Side-chain requirements of a nanobody against a Caballeronia attachment protein

The target was a Caballeronia protein annotated as required for attachment to host cells, or possibly one domain of it. Its site consisted mainly of strands and loops, mixing hydrophobic side chains with several arginines.

Target sequence: MTAITWVLAADSSRARIFETRGLTLDLQQVEDIRNPAVRAADSTDKDRESFARSVAAFLEESRLRHRFDRLRLAVESSFLDVLDEHLSSETRKLVYEKRSNDASSIDTQDARHARR

Starting nanobody: QVQLQESGGGLVQAGGSLRLSCAASGRTYNIYIMGWFRQAPGKEREFVATIDWSDGSTYYTDSVKGRFTISRDNAKNTVYLQMNSLKPDDTAVYYCAALQINVNLYDDKVADDYWGQGTQVTVSS

Both chains are numbered sequentially, without an antibody numbering scheme. All structures and binding effects came from computation, not experiment. Each variant mutated the baseline, the best nanobody up to that point, and was compared with it.

Tyrosine 32 to tryptophan in CDR1, with leucine 99 to tryptophan in CDR3, left the prediction about level and was not kept. Trp32 exchanged target Thr20 for Val7, Leu27 and a hydrogen bond to Tyr96, while Trp99 lost target Leu27. Gains and losses may have cancelled.

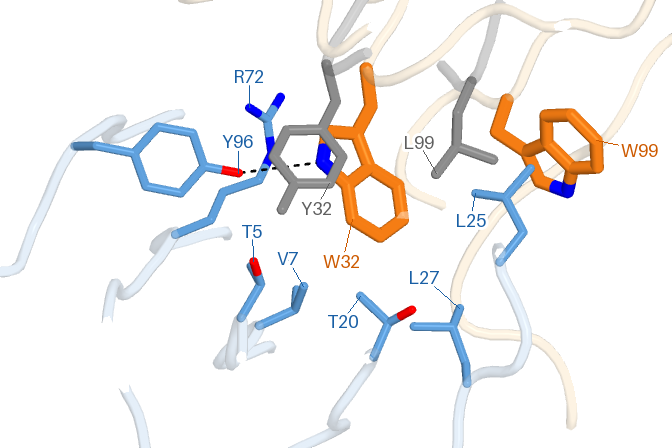
Tryptophans 32 and 99 near target Val7, Leu25 and Leu27, with old side chains gray, new ones orange and target residues blue. These views use one predicted model apiece and draw its polar contacts as dashes; a bond that most other predictions lack is treated as absent in the text.

Serine 57 to leucine in CDR2, with leucine 105 to valine in CDR3, improved the modelled interface and became the baseline. Where serine had only grazed target Arg70, leucine packed against it and Leu23, plausibly burying more nonpolar surface. The smaller Val105 packed less widely but retained target Ala9 and Ala10, and its backbone hydrogen-bonded to Arg14 as well as Arg16.

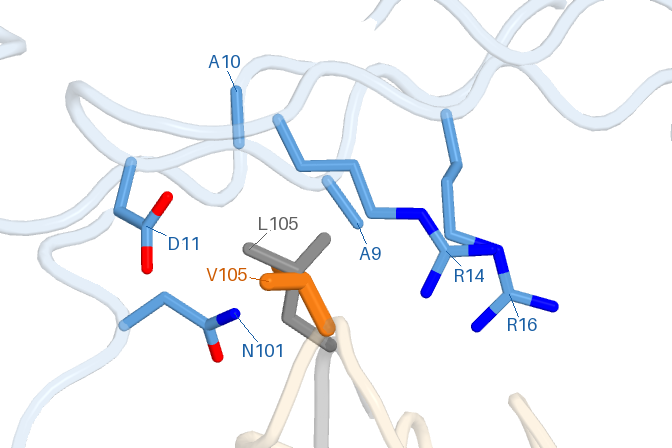
Leucine 105 to valine beside target Ala9, Ala10, Arg14 and Arg16.

Asparagine 30 to histidine, isoleucine 33 to threonine, leucine 57 to phenylalanine and aspartate 108 to valine came out far behind in the prediction. No reliable binding arrangement emerged, leaving the cause uncertain. Ile33 and Leu57 had both covered target Leu23, so disruption there was one possibility.

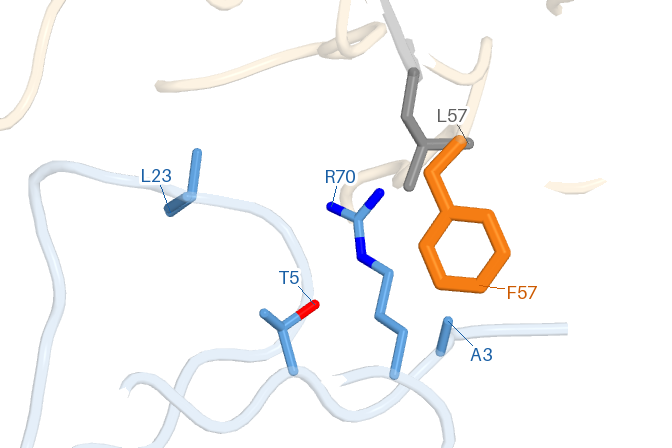
Leucine 57 to phenylalanine near target Leu23 and Arg70.

Serine 54 to asparagine and tyrosine 106 to arginine made little predicted difference, and the baseline stood. Asn54 preserved serine's hydrogen bond to target Arg72 and packing against Glu97. Arg106 lost tyrosine's hydrogen bond to target Ser13 and its packing against Arg14, with no evident net cost.

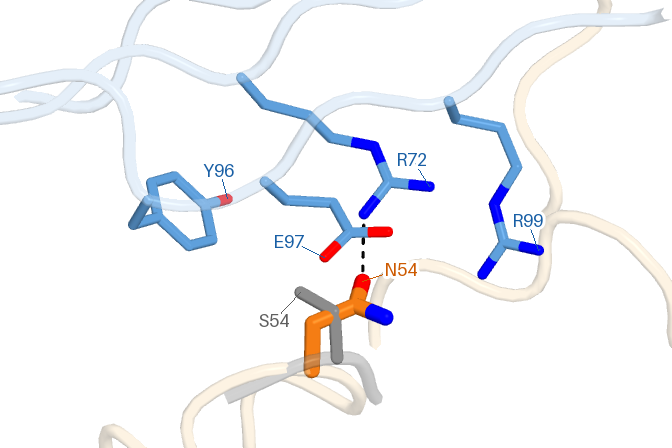
Serine 54 to asparagine beside target Arg72 and Glu97.

With isoleucine 51 to valine, leucine 57 to serine, tyrosine 59 to phenylalanine and alanine 111 to tyrosine, the modelled interface deteriorated sharply. Ser57 gave up packing against target Leu23 and Arg70, and Phe59 lacked the hydroxyl that had bonded to the backbone of target Ala3. These CDR2 losses may have outweighed Tyr111's new contacts with target Phe18 and Leu27.

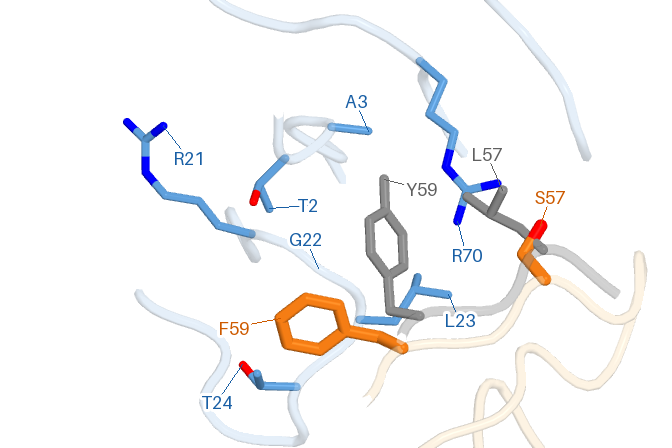
Tyrosine 59 to phenylalanine and leucine 57 to serine near target Ala3, Leu23 and Arg70.

Aspartate 55 to glycine and valine 105 to isoleucine came out behind in the prediction. Glycine removed a salt bridge to target Arg70 and packing against Tyr96, and the nanobody shifted. Ile105 added packing against target Asp11 and Arg14, which apparently did not compensate.

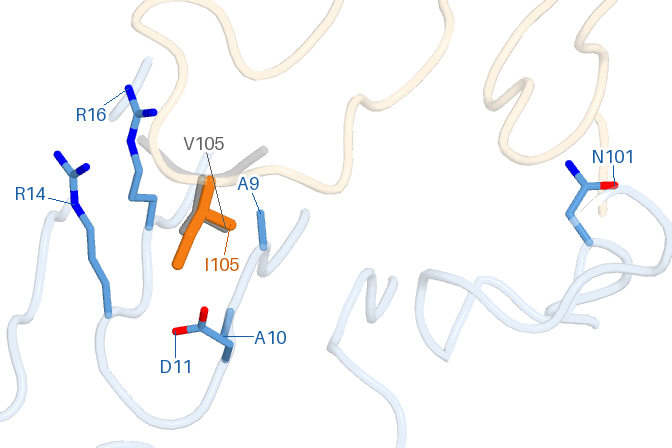
Valine 105 to isoleucine among target Ala9, Ala10, Asp11 and Arg14.

The modelled interface deteriorated greatly with isoleucine 33 to valine and aspartate 55 to glutamate. The shorter Val33 scarcely reached target Leu23 and Leu25. Glu55 kept the salt bridge to target Arg70, but nanobody Asp52 lost its contacts with target Tyr96, suggesting that conserving charge was not enough to preserve the local fit.

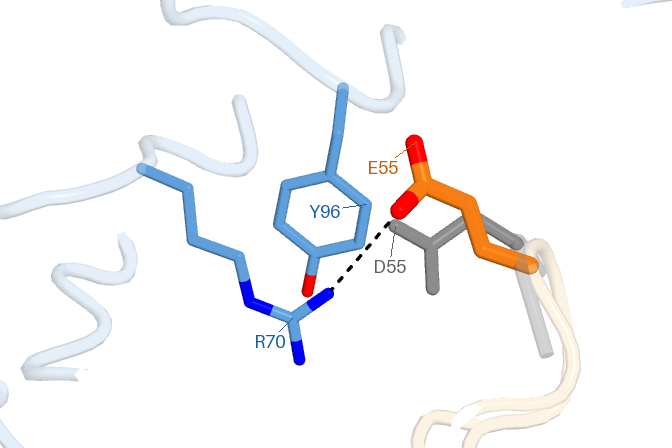
Aspartate 55 to glutamate beside target Arg70 and Tyr96.

Tyrosine 29 to serine, valine 103 to leucine, valine 110 to glutamine and aspartate 113 to threonine came out ahead in the prediction and were carried forward. The contacts did not explain why. Leu103 and Gln110 retained their respective target partners, Asn101 and Phe18, while Ser29 lost target Ile106 and Thr113 only brushed target Leu25.

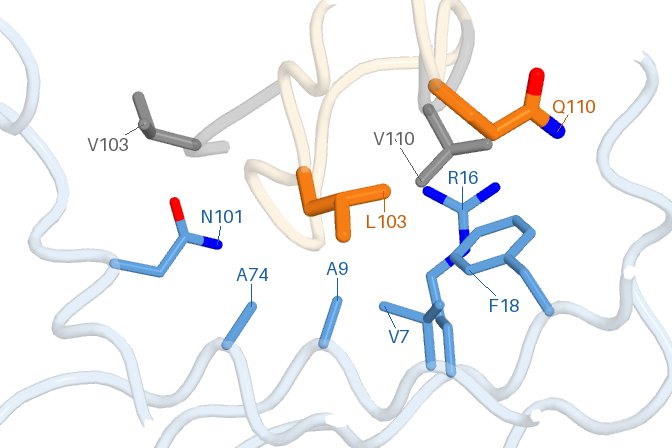
Valine 103 to leucine and valine 110 to glutamine near target Asn101 and Phe18.

Isoleucine 33 to phenylalanine, with tyrosine 106 to aspartate, fell behind in the prediction. Phe33 kept target Leu25 but traded Leu23 for Thr20, and nanobody Leu57 also lost target Leu23, suggesting that the ring rearranged this patch. Asp106 replaced hydrogen bonds to target Asp11 and Ser13 with a salt bridge to Arg14.

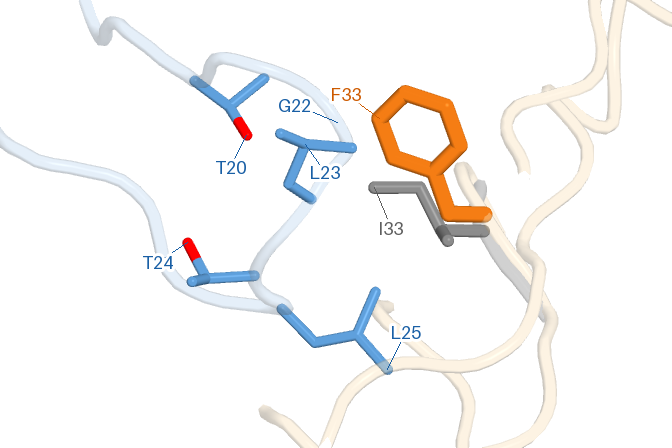
Isoleucine 33 to phenylalanine near target Thr20, Leu23 and Leu25.

Tyrosine 32 to phenylalanine and glutamine 110 to proline finished roughly even in the prediction and were not adopted. Tyrosine had packed only against target Arg72, whereas phenylalanine also reached Thr5, Val7, Thr20 and Leu27. Pro110 kept target Phe18 and added Leu27, but several nanobody contacts with target Leu23 disappeared, perhaps offsetting these gains.

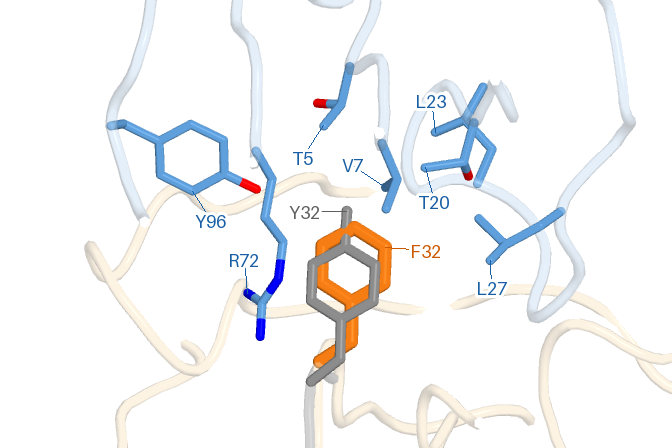
Tyrosine 32 to phenylalanine among target Thr5, Val7, Thr20, Leu27 and Arg72.

Pairing tyrosine 32 to phenylalanine with isoleucine 101 to leucine improved the modelled interface, giving a new baseline. Phe32 made the same broad contacts, plausibly because a ring without a hydroxyl suited this partly nonpolar surface. Leu101 packed against target Arg72, which isoleucine had hardly reached. Neither mutation was tested alone.

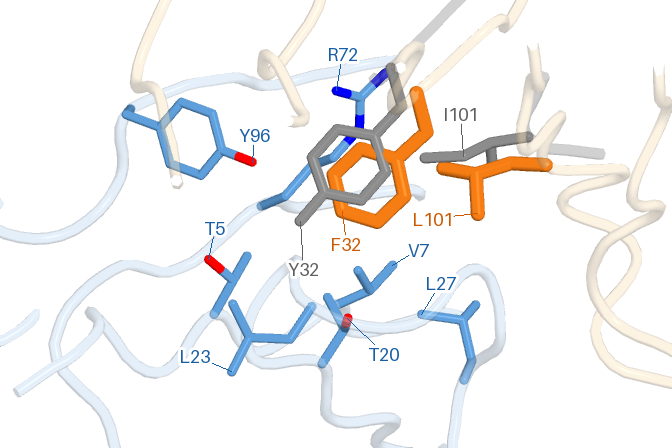
Tyrosine 32 to phenylalanine and isoleucine 101 to leucine around target Val7, Leu27 and Arg72.

Aspartate 52 to glycine and alanine 97 to glutamine came out far behind, with no dependable complex predicted. Asp52 had formed a salt bridge with target Arg70 and a hydrogen bond with Tyr96, while Ala97 had rested against target Leu25. Losing the carboxylate or crowding that leucine could each have been responsible.

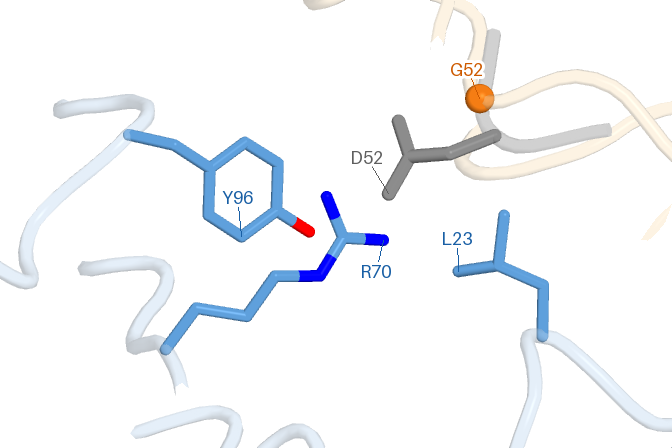
Aspartate 52 to glycine near target Arg70 and Tyr96.

Under leucine 99 to isoleucine and glutamine 110 to alanine, the modelled interface deteriorated. Ile99 held target Leu25 but lost Asp26 and Leu27, and Ala110 held target Phe18 but no longer packed against Arg16. Nanobody Ile33 also lost target Leu25, so thinner packing was a likely explanation.

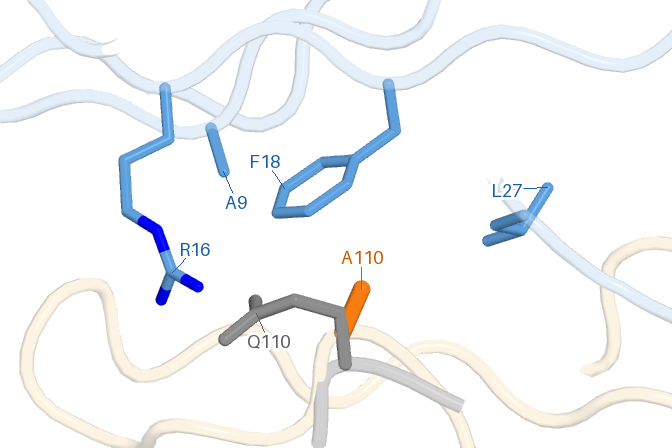
Glutamine 110 to alanine beside target Arg16 and Phe18.

Asparagine 30 to aspartate, aspartate 52 to isoleucine, serine 54 to alanine and tyrosine 106 to arginine came out behind in the prediction. Asp30 turned a hydrogen bond with target Arg99 into a salt bridge, but Ile52 could make neither of aspartate's polar contacts. Ala54 withdrew from target Glu97, and Arg106 from target Asp11. Since Arg106 had been tolerated earlier, the CDR2 losses seemed the likelier cause.

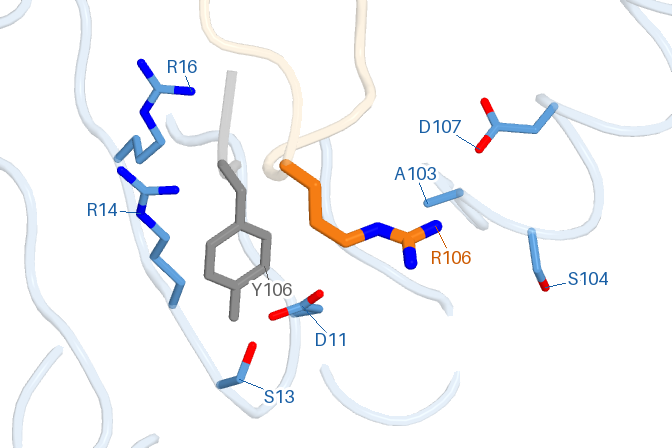
Tyrosine 106 to arginine near target Asp11, Ser13 and Arg14.

Serine 54 to phenylalanine and leucine 101 to glycine made the modelled interface deteriorate markedly. Phe54 added target Tyr96 to its contact with Glu97, but Gly101 left no side chain to meet target Arg72. The nanobody shifted and Phe32 lost target Thr5, Val7 and Thr20, possibly because of the added bulk, the missing support, or both.

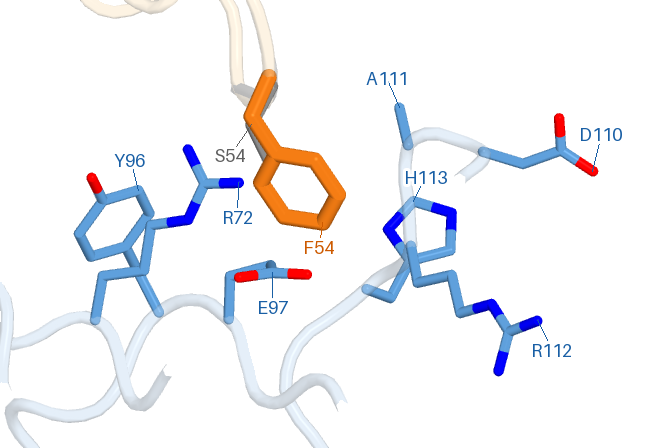
Serine 54 to phenylalanine beside target Tyr96 and Glu97.

The best design was the baseline that introduced Phe32 and Leu101, also carrying Ser29, Leu57, Leu103, Val105, Gln110 and Thr113. It came out far ahead of the starting nanobody, with a confidently predicted interface.

Final nanobody: QVQLQESGGGLVQAGGSLRLSCAASGRTSNIFIMGWFRQAPGKEREFVATIDWSDGLTYYTDSVKGRFTISRDNAKNTVYLQMNSLKPDDTAVYYCAALQLNLNVYDDKQADTYWGQGTQVTVSS

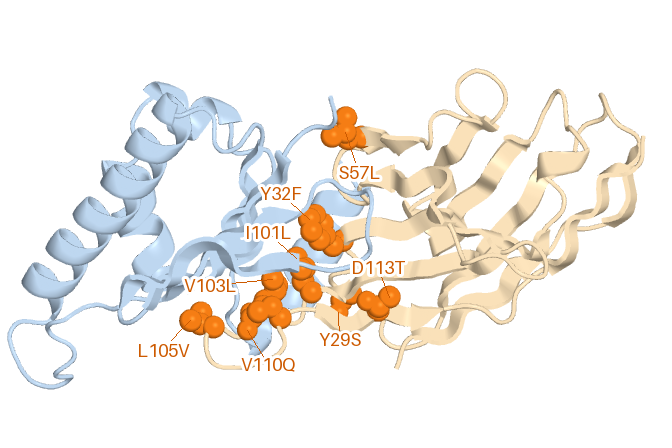
The final complex, with the target pale blue, the nanobody pale orange and side chains differing from the start as orange spheres.

Although mutations were always combined, the predictions favored a recognizable pattern. Target Arg70 and Tyr96 were best met by short acidic side chains, the nanobody's Asp52 and Asp55, with Leu57 alongside. Target Leu23, Leu25 and Leu27 suited closely fitted hydrophobic packing, shared among nanobody Ile33, Tyr59, Ala97, Leu99 and the framework's Phe37, Phe47 and Trp115. The target surface around Val7 and Arg72 suited a nonpolar ring at position 32 with leucine at 101. In CDR3, compact Val105 covered target Ala9 and Ala10, Gln110 lay against target Phe18, and the backbone hydrogen-bonded to target Arg16 and Asn101. The predictions argued against variants that replaced either aspartate, resized Ile33, changed Leu99 or stripped the side chain at 57 or 101, and an added salt bridge did not make up for losses elsewhere.